Designing a minibinder for Group-specific protein

An exposed strand poses a mixed chemical problem: its backbone offers hydrogen bonds, while the side chains around it range from oily to charged. The site on Group-specific protein is of this kind, with methionines lying among glutamines and charged residues. All structures and outcomes here are computed predictions, not laboratory measurements.

Target sequence: MDMKVFKMNDIDWVCAETEEQAKEYYKEECGIDDEDLNEYFEGEVSLQETMHINVDDLPYEEQQQCQTMMHRGGELVVLRSFEWAIKQNNITKPCVIASTEY

Starting binder, 74 residues: SPPKMKYLTITVVFKDGSTRVIEIPFDENGNLPYAIKSADEVQAVKHYARVHPPIILALFGAEEVEEIEIRLVQ

The binder's third strand pairs with the target backbone at Q67, M69 and H71, while its first helix and the preceding loop cover the neighboring surface. Below, residues belong to the binder unless marked as the target's. Each mutant is made from the best design so far.

Problem 1. Where does R71→L stand against the starting design in predicted binding?

Solution. Behind it, so R71 stays. This third-strand arginine rests against target T68, and with leucine no reliable complex is predicted. A purely oily side chain may suit that polar neighbor poorly.

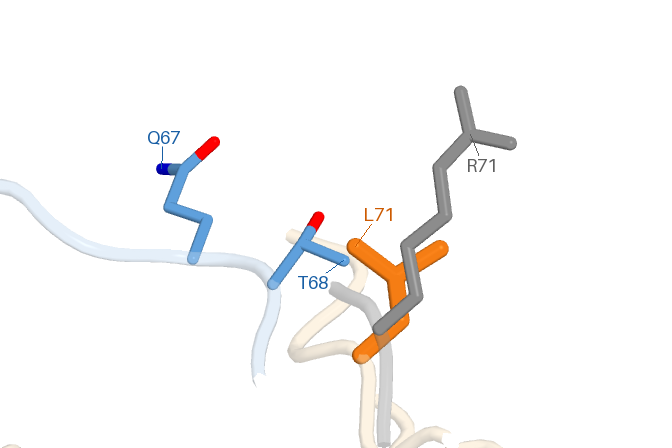
R71→L near target Q67 and T68, with the old side chain gray, the new one orange and target residues blue. Only one of the repeated predictions is pictured each time, with dashes for its possible hydrogen bonds; the text follows the consensus of the predictions, so the two can differ.

Problem 2. What is K46→R likely to do to binding?

Solution. Likely enhance it, and the edit is carried forward. Both residues reach from the first helix to target M69, so the contacts do not explain the gain. Arginine keeps the positive charge and offers more hydrogen-bond donors, which may help.

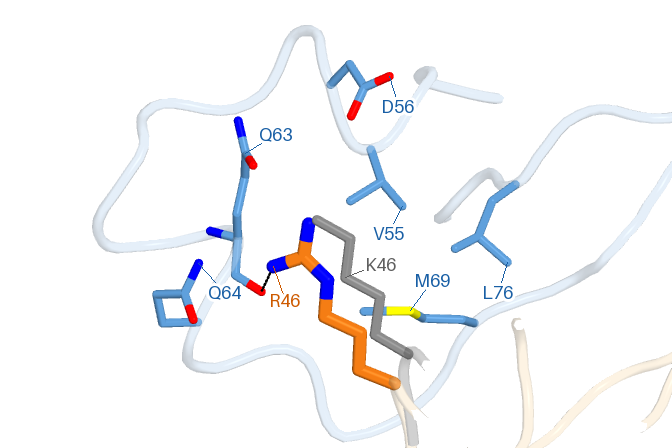
K46→R among target D56, Q63, M69 and L76.

Problem 3. Is the binder predicted to be worse after E67→I than the best design so far?

Solution. Yes, far worse. On the third strand, E67 lies against target M70 and forms a salt bridge with target R72. Isoleucine cannot pair with a charge, which may be why the mutant finds no convincing placement.

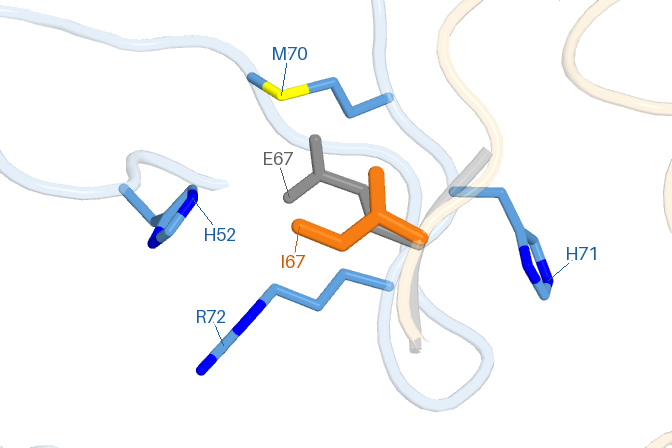
E67→I beside target M70, H71 and R72.

Problem 4. If E67→R/I68→W/R71→I were made, would predicted binding suffer?

Solution. Yes, severely, and the bound arrangement becomes uncertain. These strand edits put a positive charge where target R72 had an acidic partner, enlarge the residue paired with target H71, and remove the arginine beside target T68. Their effects cannot be separated.

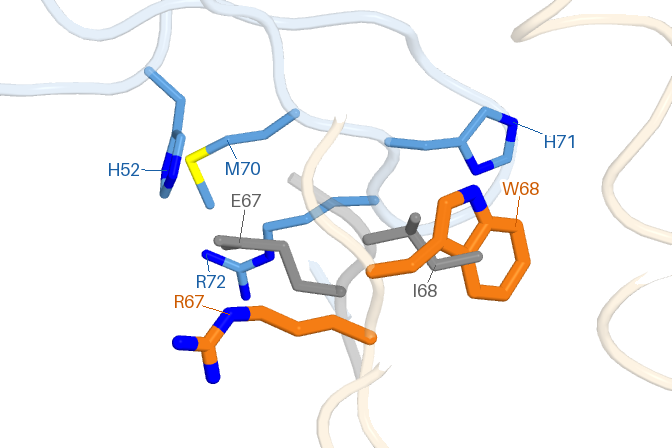
E67→R/I68→W near target M70, H71 and R72.

Problem 5. Sort R50→E by predicted binding: stronger, weaker or unchanged?

Solution. Stronger, and E50 joins R46 in the best design so far. Helix residue R50 leans on target L76, which glutamate only grazes. Elsewhere, R46 gains a salt bridge with target D56, and V45 gains contact with target M69. Removing a positive charge one turn from R46 may help that arginine settle.

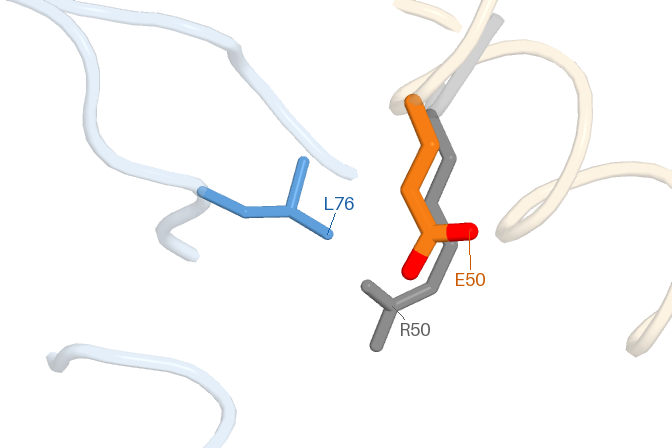
R50→E beside target L76.

Problem 6. Where does Q43→G stand against the best design so far in predicted binding?

Solution. Level with it, and the edit is not adopted. Loop residue Q43 hydrogen-bonds to target Q64, whereas glycine makes no lasting contact. That bond appears to add little in this setting.

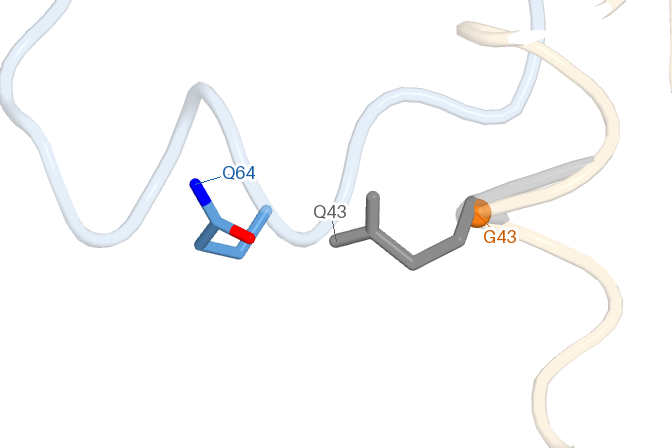
Q43→G beside target Q64.

Problem 7. What is R71→P expected to do to binding?

Solution. Diminish it greatly. Arginine contacts target T68, but the proline mutant has no dependable docking. Proline lacks a backbone NH and restricts backbone angles, so it probably distorts the pairing strand.

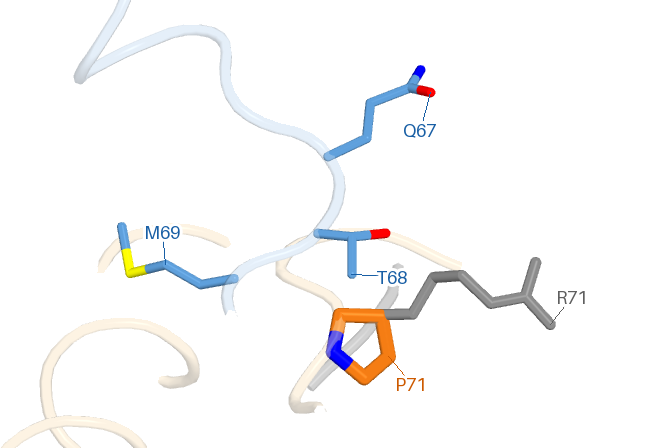
R71→P near target Q67, T68 and M69.

Problem 8. Does Q74→T make a worse binder in the predictions?

Solution. No, it fares about the same, and Q74 stays. This terminal glutamine only brushes target Q67, and threonine holds no regular contact, so little seems to be at stake.

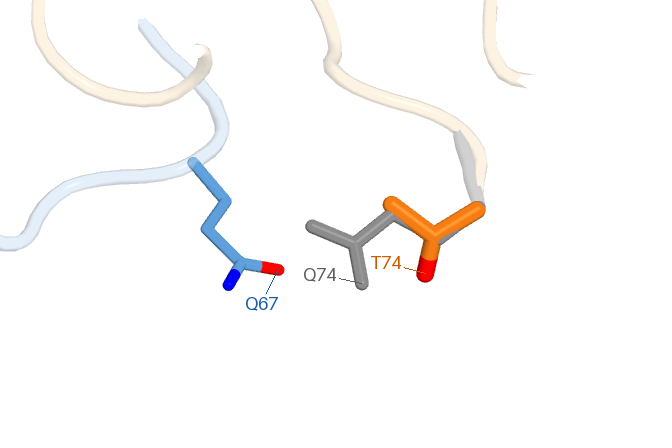
Q74→T near target Q67.

Problem 9. Would modelled binding suffer with E50→K/E66→K/I70→Y?

Solution. Yes, it would. K50 rests on target L76, while K66 replaces a salt bridge to target R72 with a nearby like charge. Y70 keeps the backbone bond to target M69. Elsewhere, Q43 bonds to the backbone of target Q64 and R46 lies against target Q63, but V45 loses contact with target Q67, T68 and M69. Repulsion and disturbed helix packing are both plausible causes, though no edit is isolated.

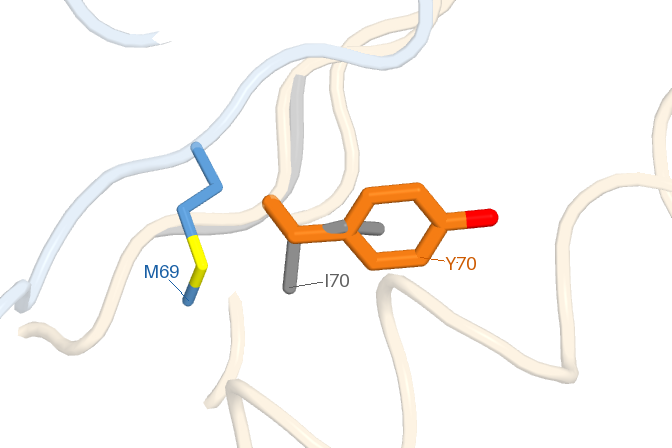
I70→Y beside target M69.

Problem 10. Is R46→E predicted to give a stronger binder, a weaker one or no change?

Solution. A much weaker one, with no trustworthy bound structure. R46 forms a salt bridge with target D56, hydrogen-bonds to target Q63 and touches target M69. Glutamate would bring a negative charge toward that aspartate, probably causing repulsion.

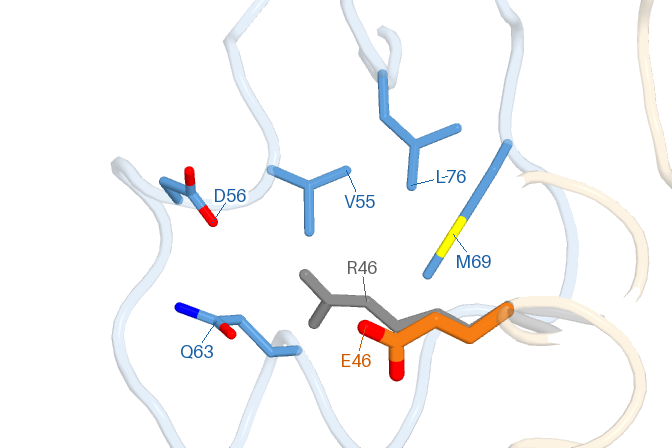
R46→E among target D56, Q63 and M69.

Problem 11. Where does predicted binding place V42→S relative to the best design so far?

Solution. Level, so valine stays. In the loop, V42 touches target Q65 and C66. Serine keeps the first contact and adds a hydrogen bond to the backbone of target Q64, apparently an even trade.

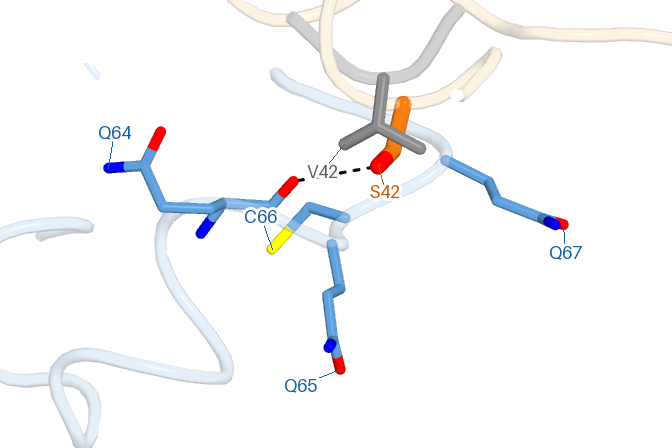
V42→S near target Q64, Q65 and C66.

Problem 12. What is R46→Y likely to do to binding?

Solution. Likely little, and R46 is retained. Tyrosine gives up the bonds to target D56 and Q63 but lies against target Q64, M69 and L76. Its broad ring may repay the lost polar interactions through packing.

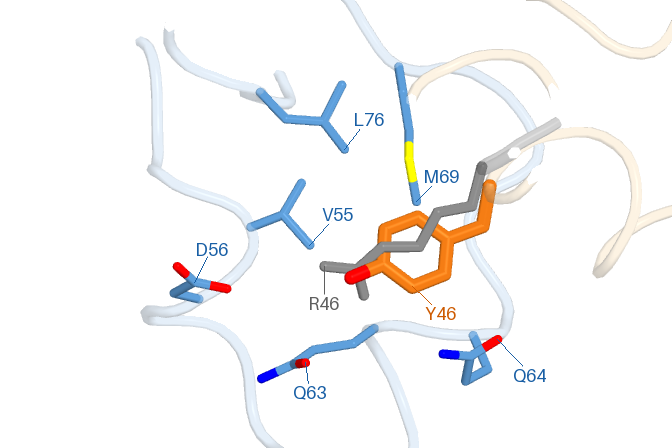
R46→Y among target D56, Q63, Q64, M69 and L76.

Problem 13. Is the binder expected to be worse after E67→D?

Solution. Yes, far worse. E67 lies along target M70 and R72 and pairs with the latter's charge, while the aspartate mutant cannot be placed reliably. Aspartate is just as negative but one carbon shorter, suggesting that reach matters here.

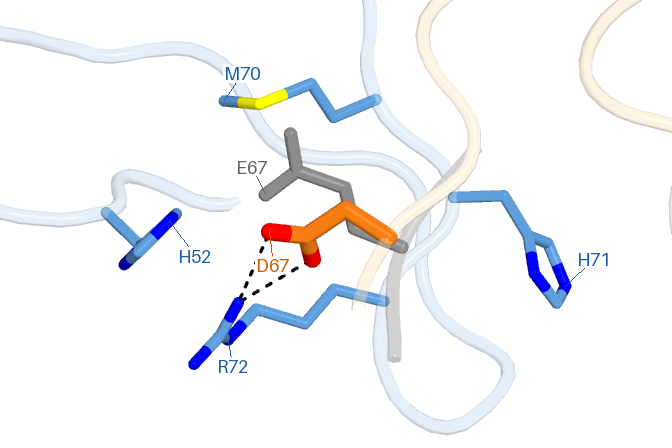
E67→D beside target M70, H71 and R72.

Problem 14. If L72→H were made, would computed binding suffer?

Solution. Yes, it would. Both strand residues touch target Q67 and share a backbone hydrogen bond with it, so the contacts leave the loss unexplained. A polar ring may fit this spot less well than leucine.

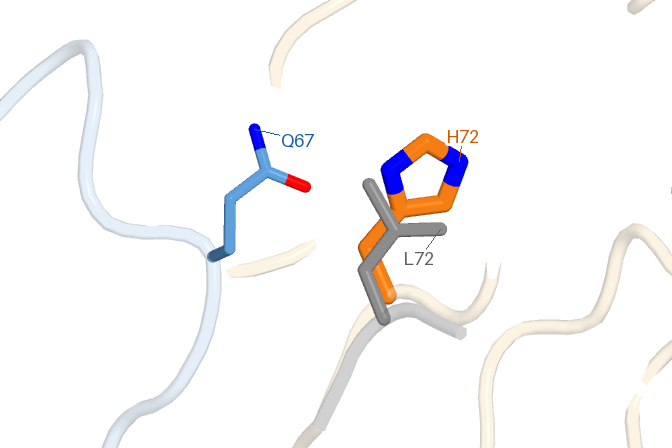
L72→H beside target Q67.

Problem 15. Sort V42→K/Q43→L/H47→V by predicted binding: stronger, weaker or unchanged?

Solution. Much weaker, with no credible complex. Beforehand, V42 touches target Q65 and C66, Q43 bonds to target Q64, and helix residue H47 has no persistent target contact. The edits may unsettle the loop and helix, but none can be blamed alone.

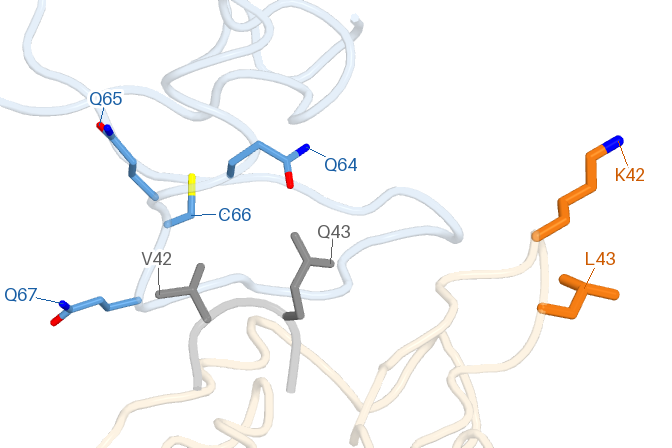
V42→K/Q43→L near target Q64, Q65 and C66, with the mutant laid onto the earlier design's pose.

Problem 16. Where does I68→F stand against the best design so far in predicted binding?

Solution. Far behind. Phenylalanine keeps the backbone bond to target H71 and adds packing there, and V42 gains contact with target Q64. However, A49 loses target M69 and E67 loses target M70. The larger ring may push its neighbors out of place.

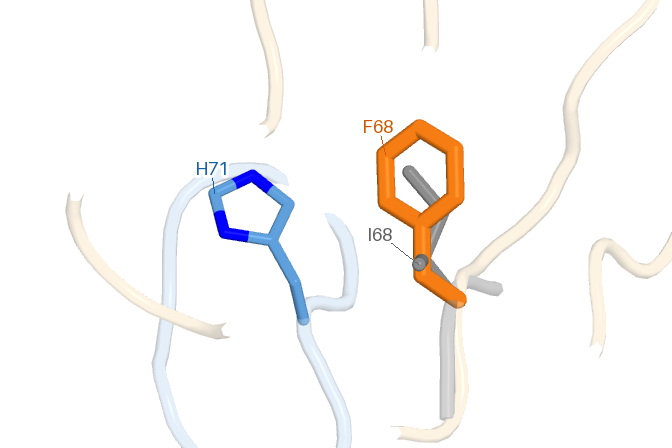
I68→F beside target H71.

Problem 17. What is A49→I expected to do to binding?

Solution. Very little, so alanine stays. From the helix, A49 touches target M69 and L76, and isoleucine also reaches target M70 and H71. Meanwhile R46 loses its salt bridge with target D56, perhaps cancelling the benefit.

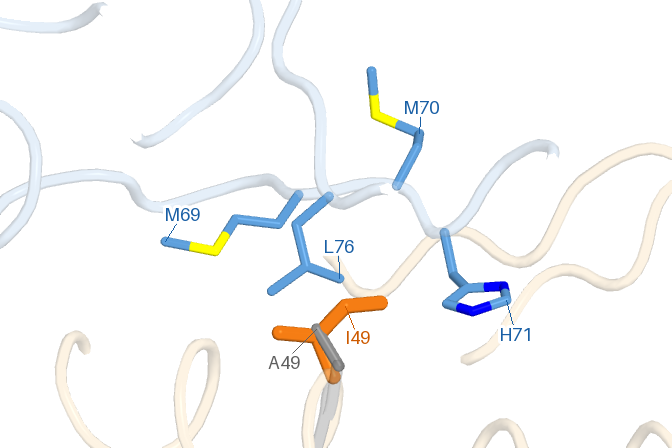
A49→I among target M69, M70, H71 and L76.

Problem 18. Is the binder predicted to be worse after V42→P/Q43→G/P53→K?

Solution. No, it is predicted to bind far better, and all three edits are kept. P42 gives up valine's contacts with target Q65 and C66 and only skims target Q64. G43 now bonds to target Q64 through its own backbone, including a backbone-to-backbone bond. In the helix, K53 touches target H71 as proline did.

Elsewhere, V45 gains target C66, and A49 leaves target M69 and L76 to touch target H71 and hydrogen-bond to it through its backbone. L72 stops packing against target Q67. Rigid proline beside flexible glycine may reshape the loop, and removing P53 may relax the helix. Q43→G alone was neutral, so the gain appears to need at least one of the other edits.

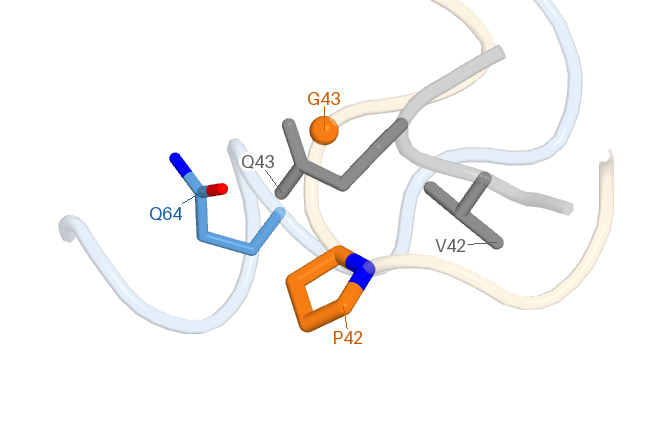
V42→P/Q43→G beside target Q64, with the old binder laid onto the new pose.

Problem 19. If R71→P were made in this new design, would predicted binding suffer?

Solution. Yes, severely, and the edit is rejected. R71 now hydrogen-bonds to target T68 as well as touching it, and proline again leaves the docking unresolved. The changes elsewhere apparently cannot compensate for a disrupted strand.

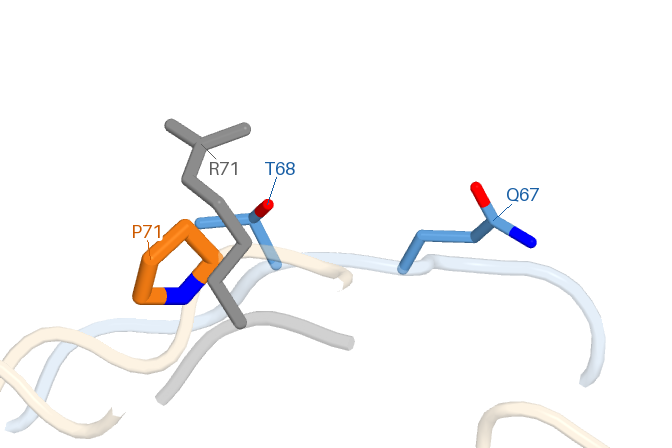
R71→P near target Q67 and T68, with the mutant laid onto the earlier design's pose.

The best design overall is mutant 18. It carries V42→P/Q43→G/K46→R/R50→E/P53→K, has a confidently modelled interface, and is predicted to bind far better than the start.

Final sequence: SPPKMKYLTITVVFKDGSTRVIEIPFDENGNLPYAIKSADEPGAVRHYAEVHKPIILALFGAEEVEEIEIRLVQ

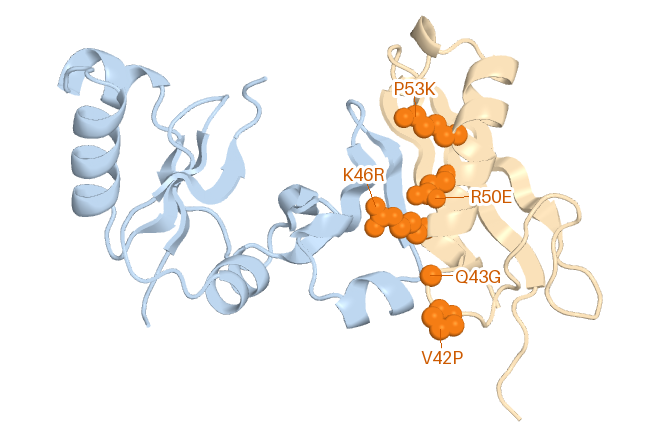
The final complex, with the target pale blue, the binder pale orange and side chains that differ from the start as orange spheres.

For this target, the predictions favor an intact binder strand whose I68, I70 and L72 pair with the backbone of target H71, M69 and Q67. They favor glutamates at 66 and 67 facing target R72, with the clearest evidence at 67, where even aspartate falls far short. E69 covers target T68 and M70, and arginine at 71 suits target T68.

In the helix, the predictions favor V45 against target C66 through M69, arginine at 46 reaching target D56 and Q63, and glutamate over arginine at 50. Tyrosine at 46 and isoleucine at 49 are tolerated where tested. P42, G43 and K53 are favored as a set, with the loop backbone bonded to target Q64 and with A49 and K53 against target H71. The changes predicted to be worth avoiding are a negative charge at 46, proline or leucine at 71, an aromatic ring at 68, histidine at 72 and, on the evidence of combined edits only, positive charges facing target R72.